The target is a protein from Halolactibacillus alkaliphilus that contains a ribosomal protein eL8/eL30/eS12/Gadd45 domain, and the binder is an 84-residue miniprotein.

Target sequence: MSNEQKILNLVGLATRARCAVFGEDQILKTIRNKEAKLVLLASDIGANTGKTLTDKSIYYGIPCRTFVEEAQLSQAVGKSRRVAVAITDAGFAKKMLSLLD

Starting binder: SNIEAAIEILKTYRDRIEDGHVLKRAIMALMERAEESGDERLAAEMERQFGGIEDLEFEDPKELAKLLKYAIDSAIKALERLLQ

A model of the two together, with the target as the first chain:
Amino acid sequence: MSNEQKILNLVGLATRARCAVFGEDQILKTIRNKEAKLVLLASDIGANTGKTLTDKSIYYGIPCRTFVEEAQLSQAVGKSRRVAVAITDAGFAKKMLSLLD
Amino acid sequence: SNIEAAIEILKTYRDRIEDGHVLKRAIMALMERAEESGDERLAAEMERQFGGIEDLEFEDPKELAKLLKYAIDSAIKALERLLQ
């Protein structure tokens, strides 16, 4: 199983465990209040949204990574049009980062 | 059915197991039993709901239990939809 697929499975599990936040405004809120432990961006995220999320993540010291396309991210969480996710649990975030880096 | 049995087992795990490491191992064992059963719909849904659980490593068993119990609630709802 590829690292990409392992990360997608963990995003799905984090979502079901109530440790995933979606939507640009809600993700920005978790970044500002330091609840976000990792921000994941789809590789085909729109340039403006991607830059906003990346810049705010850097400003508040939140790890931010890009990895798969929107279609794959959306499928992993059983939703549509998901271009970004904030992971709010440190245990999930640590494992995902070890597979990304 | 195998799906009904899995639902009842998951409810028992959620209600009776307080140690998250024990709960994680119980869920993994149930996933293995689902695959061995030959019930492809059940096995696929268990993998969809809990795939990646083997990679979770938490030091705090209470926090792991709390998170896994939320995941169990979601899995029960998904399995109930398969019965409809």

The target's site combines a hydrophobic patch (L10, L13 and F92) with a stretch running from R16 to C19 and, near F92, the residues D89, G91 and K95. The binder meets it with the end of helix 3, the following loop and helix 4. All structures and binding changes here are computed, not measured. Each mutant is built on the best design so far, called the current lead.

## Mutant 1: position 55

Changing D to F at position 55 gives predicted binding far inferior to that of the current lead, the starting design. Either side chain lies against target K95, but binder L56 now loses target L10 and L13, and binder F58 loses G91. The rigid ring may unsettle the surrounding loop.

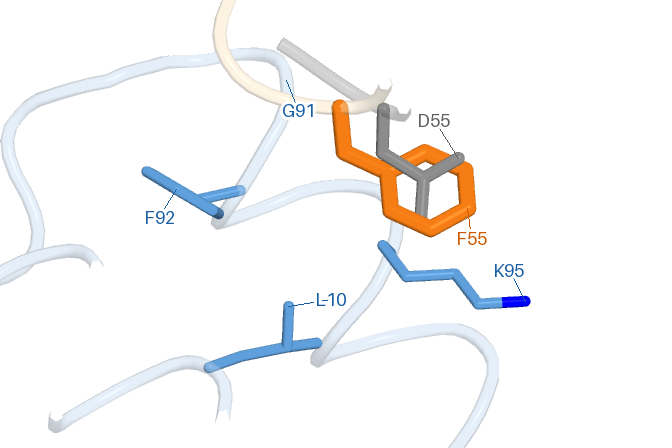
D to F at position 55 near target L10, F92 and K95, with the old binder overlaid on the new pose (old side chain gray, new orange, target residues blue). Throughout, dashed lines are the polar contacts of just the one model drawn; a bond that most other predictions lack is treated as absent in the text.

## Mutant 2: position 56

The binder bearing L to V at position 56 is predicted to underperform the current lead by a wide margin. This loop leucine spans target L10, L13 and F92, whereas valine reaches only L13 and is probably too short for the patch. Binder K77 also comes near target R18, a potentially repulsive pairing.

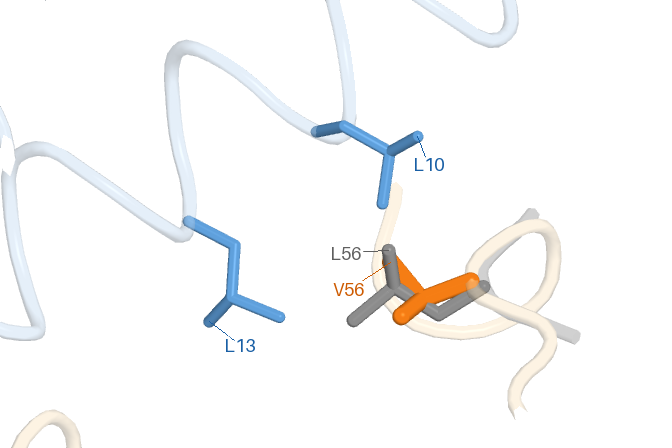
L to V at position 56 beside target L10 and L13, with the old binder overlaid on the new pose.

## Mutant 3: position 67

With L to M at position 67, modelled association seems to deteriorate. This helix 4 residue keeps target C19 but trades F92 for D89, while binder L56 loses target L10. An aromatic ring is plausibly a better partner than a carboxylate for a nonpolar side chain.

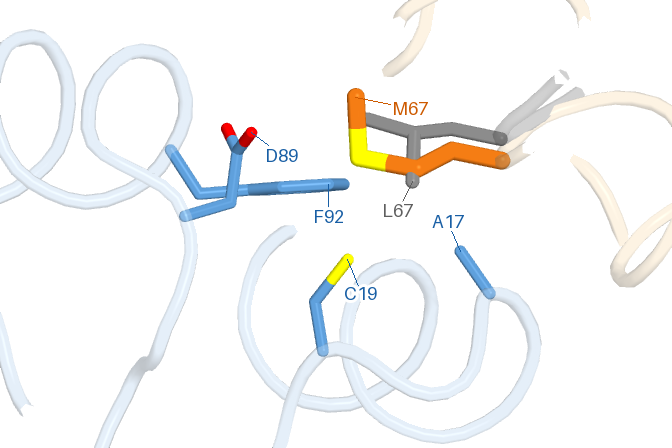
L to M at position 67, with target C19, D89 and F92.

## Mutant 4: position 70

Changing Y to E at position 70 is predicted to make the binder attach far less strongly than the current lead. The tyrosine on helix 4 rests against target A17 and R18, and the mutant cannot be placed reliably. Although glutamate might attract arginine, the ring's broad surface appears to matter more.

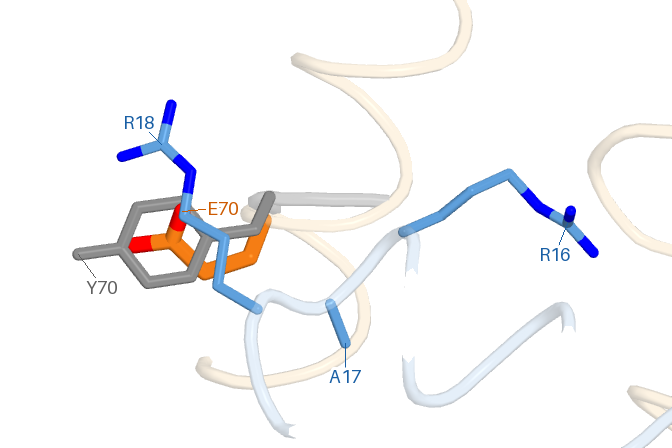
Y to E at position 70, with target R16, A17 and R18.

## Mutant 5: position 48

With R to Q at position 48, the binder's predicted hold is essentially unchanged. This helix 3 residue hydrogen-bonds to target R16 through its backbone, which glutamine does equally well. Binder L67 picks up a contact with target D89, without evident benefit.

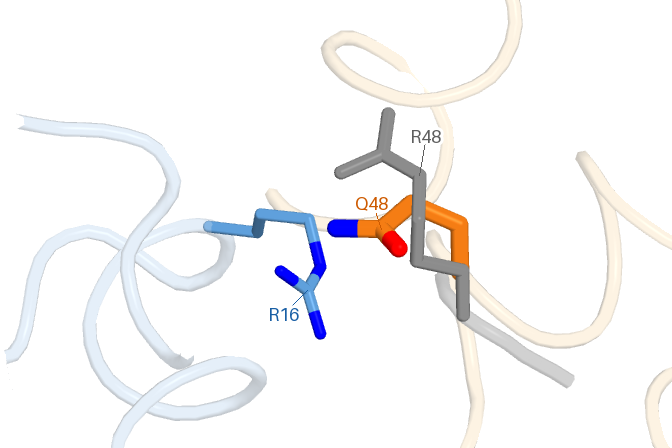
R to Q at position 48, with target R16.

## Mutant 6: position 56

Set against the current lead, the mutant with L to E at position 56 has far inferior computed binding. Leucine's contacts with target L10, L13 and F92 give way to an uncertain binding arrangement. Burying a charge against this hydrophobic patch would probably be costly.

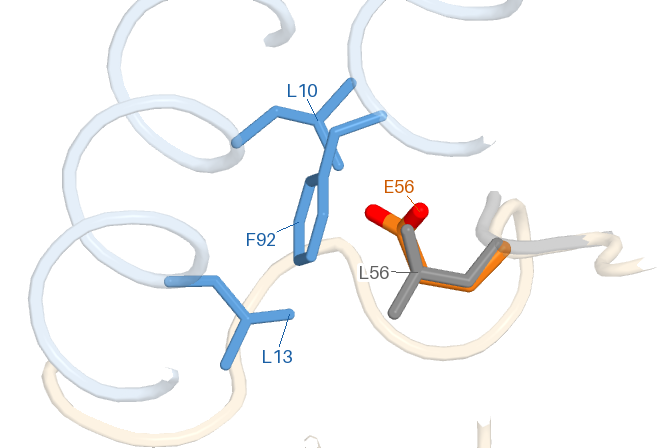
L to E at position 56, overlaid on the earlier design's pose, with target L10, L13 and F92.

## Mutant 7: position 53

The binder bearing I to R at position 53 falls far short of the current lead in the predictions. The loop isoleucine sits against target L13, but with arginine no dependable pose emerges. A long, charged side chain seems ill suited to this nonpolar neighbor.

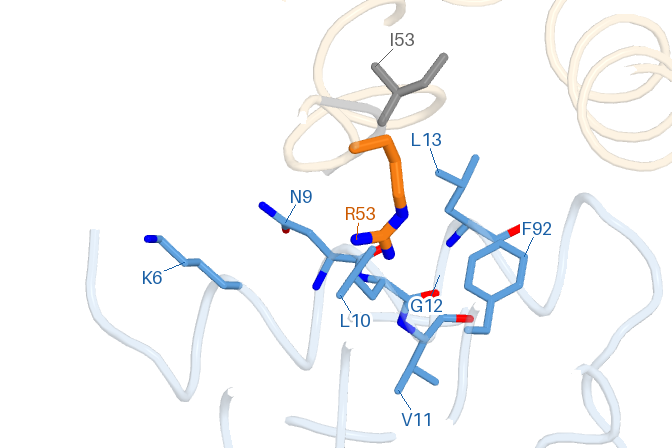
I to R at position 53, overlaid on the earlier design's pose, with target residues including N9, L10 and L13.

## Mutant 8: position 55

With D to N at position 55, predicted association appears to weaken. Asparagine retains target K95 and also touches L10. Losing a negative charge beside the lysine may cost more than a polar amide can recover against leucine.

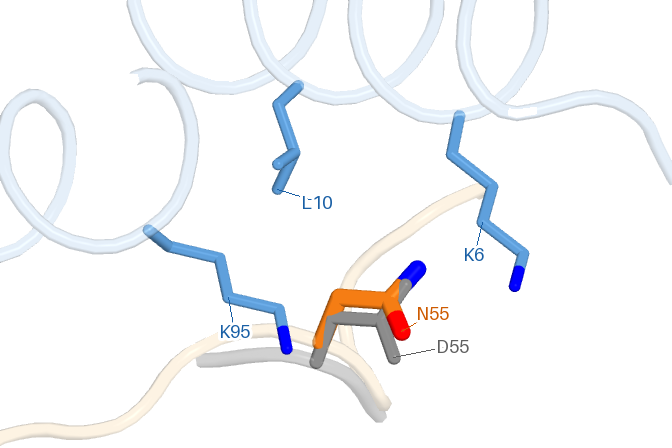
D to N at position 55, with target K6, L10 and K95.

## Mutant 9: position 58

Changing F to Y at position 58 is predicted to make the binder attach more strongly than the current lead. The loop phenylalanine lies against target D89, G91 and F92. Tyrosine gives up the F92 packing but keeps the others and hydrogen-bonds to D89, so its hydroxyl is the likely source of the gain. This mutant becomes the current lead.

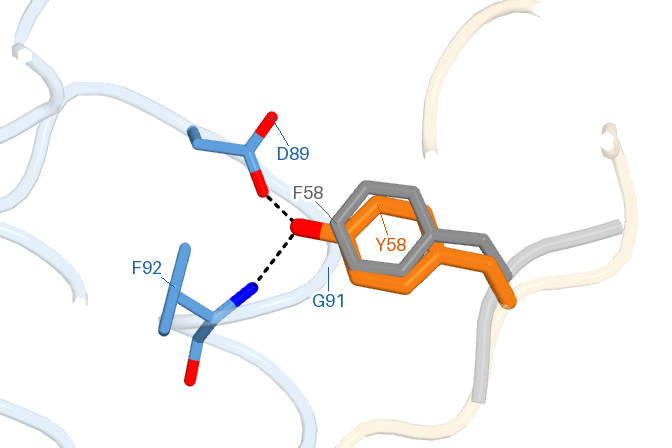
F to Y at position 58, with target D89, G91 and F92.

## Mutant 10: position 57

With E to D at position 57, the modelled hold on the target stays about the same. The loop glutamate only grazes target K95, and the shorter aspartate has no consistent partner, so there seems to be little to lose. Glutamate is retained.

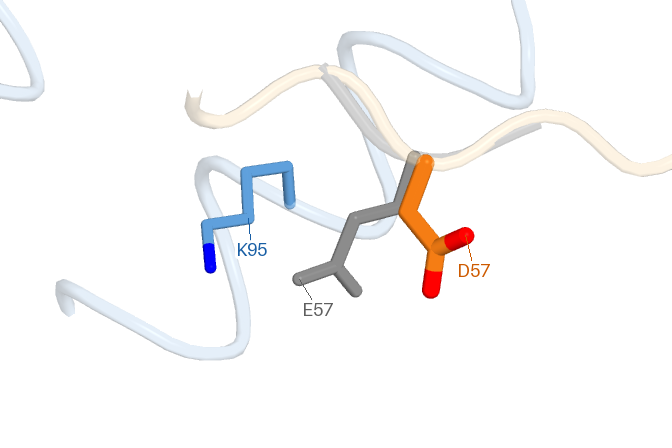
E to D at position 57, with target K95.

## Mutant 11: position 49

The mutant with Q to W at position 49, on helix 3, shows predicted binding far inferior to the current lead's. Its backbone hydrogen bond to target R16 survives, and both the tryptophan and binder A71 gain packing against that arginine. Binder K77 approaches the similarly charged target R18, which may hurt, but the contacts do not fully explain so large a loss.

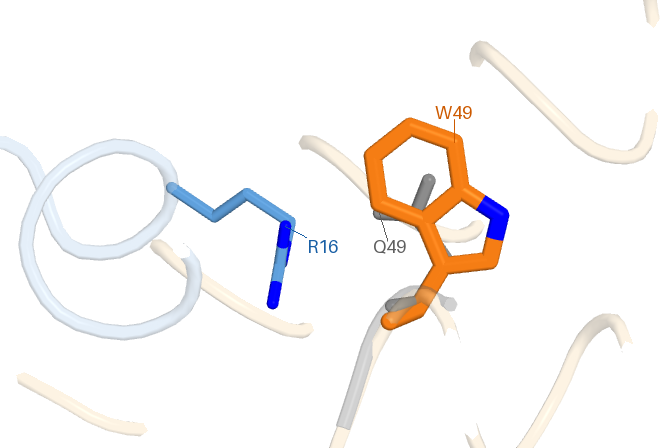
Q to W at position 49, with target R16.

## Mutant 12: positions 56 and 67

The binder bearing L to I at position 56 and L to I at position 67 is predicted to underperform the current lead. Residue 56 loses target L10 and L13, keeping only F92, while residue 67 adds F92 to its C19 contact. The loss at 56 echoes the valine mutant and suggests that early branching fits poorly there, though the two mutations cannot be judged separately.

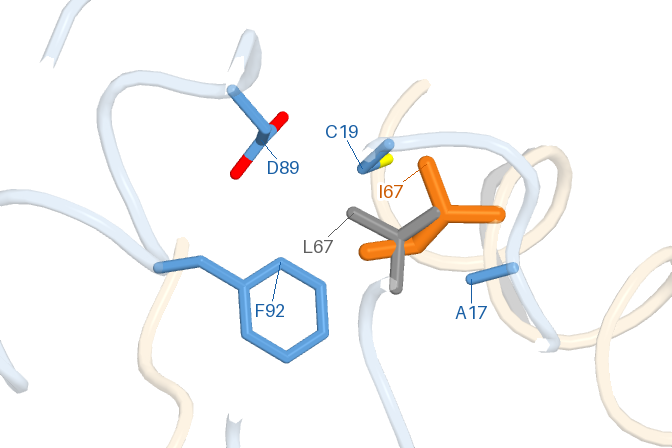
L to I at position 67, with target C19, D89 and F92.

## Mutant 13: position 67

With L to F at position 67, computed association deteriorates sharply. Like methionine, phenylalanine keeps target C19 and reaches D89. Binder S74 also loses a hydrogen bond that it makes to the backbone of target R16 in the current lead, hinting that the bulky ring shifts helix 4.

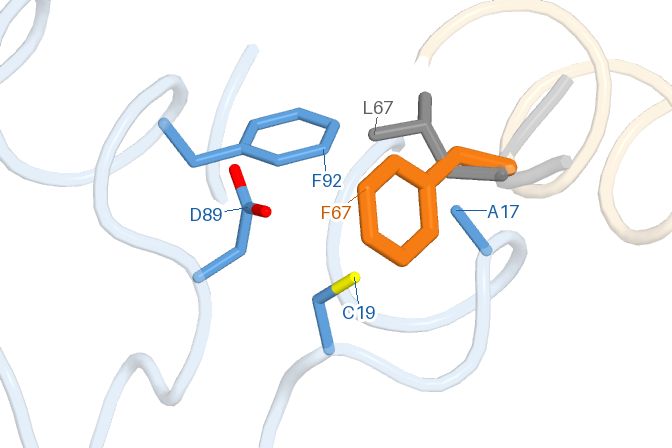
L to F at position 67, with target C19, D89 and F92.

## Mutant 14: position 48

After a change of R to A at position 48, the binder is expected to attach about as strongly as the current lead. The backbone hydrogen bond to target R16 persists. Together with the glutamine mutant, this suggests that the side chain contributes little. Arginine stays.

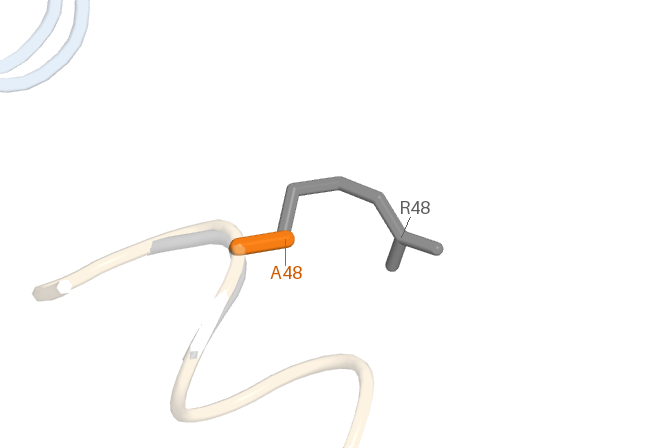
R to A at position 48, with no target residue near enough to be drawn.

## Mutant 15: position 63

With E to H at position 63, the binder's predicted hold is much stronger. The glutamate on helix 4 has no lasting target contact, whereas histidine hydrogen-bonds to target D89. The mutation supplies a donor and may also relieve repulsion between acidic groups. It joins Y58 in the current lead.

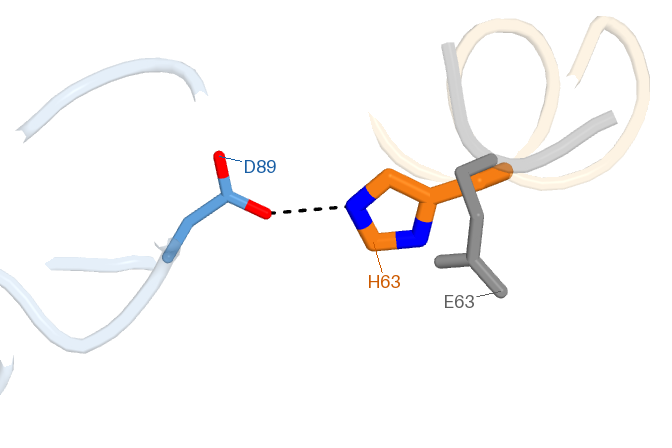
E to H at position 63, with target D89.

## Mutant 16: positions 55 and 74

The mutant with D to L at position 55 and S to A at position 74 has predicted binding superior to the current lead's. Leucine extends the contact at 55 from target K95 to K6 and L10, and binder E57 forms a salt bridge with K95. Alanine, on helix 4, still rests on target R16 but lacks serine's hydrogen bond to its backbone.

Leucine may offer nonpolar packing that asparagine cannot, without phenylalanine's bulk, while E57 supplies the charge partner for K95. Neither mutation can be credited alone, and both pass into the current lead.

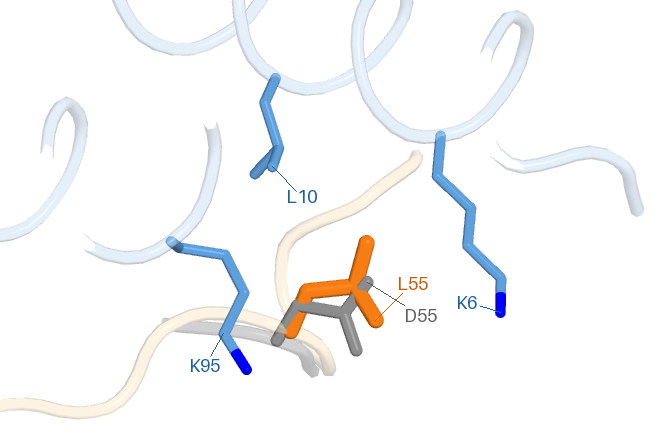
D to L at position 55, with target K6, L10 and K95.

## Mutant 17: position 74

The binder bearing A to D at position 74 is predicted to perform like the current lead. Aspartate keeps the packing on target R16 and adds a salt bridge to R18, while binder I53 regains target L13. The cost of stripping water from the charges may offset their attraction. Alanine is kept.

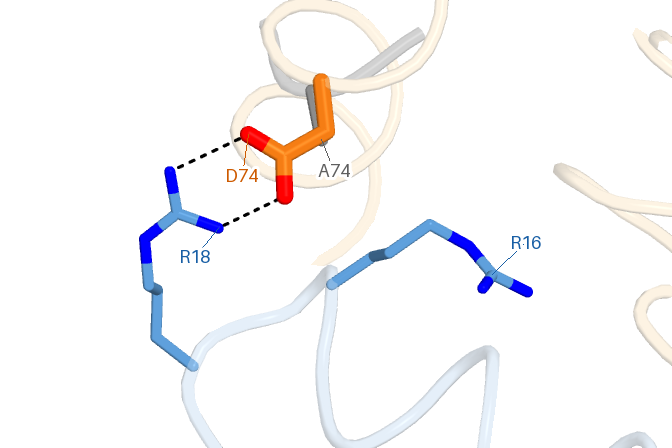
A to D at position 74, with target R16 and R18.

## The final design

The best design overall is mutant 16, which carries L55, Y58, H63 and A74. Its interface is confidently modelled, and its predicted binding is far better than that of the starting binder.

Final binder: SNIEAAIEILKTYRDRIEDGHVLKRAIMALMERAEESGDERLAAEMERQFGGIELLEYEDPKHLAKLLKYAIDAAIKALERLLQ

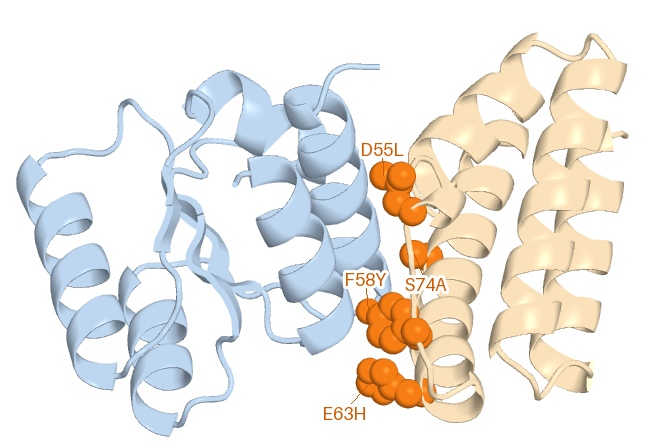
The final complex, with the target pale blue, the binder pale orange and side chains that differ from the start shown as orange spheres.

## What the target asks of a binder

The predictions favor leucine at binder position 56, against target L13 and F92, and leucine at 67, against C19 and F92. They also favor keeping I53 over arginine and the ring of Y70 on target A17 and R18. The clearest gains come from hydrogen-bond donors facing target D89, namely tyrosine at 58 and histidine at 63. Leucine at 55, tested only alongside A74, covers target K6, L10 and K95, with binder E57 pairing with K95.

Target R16 is held by the binder's backbone at 48 and 49 and by small residues at 71 and 74. Position 48 tolerates varied side chains, and 74 accepts aspartate without gain. The predictions argue against charged replacements at 53, 56 and 70, a shorter side chain at 56, methionine or phenylalanine at 67, asparagine at 55, and bulky rings at 49 or 55.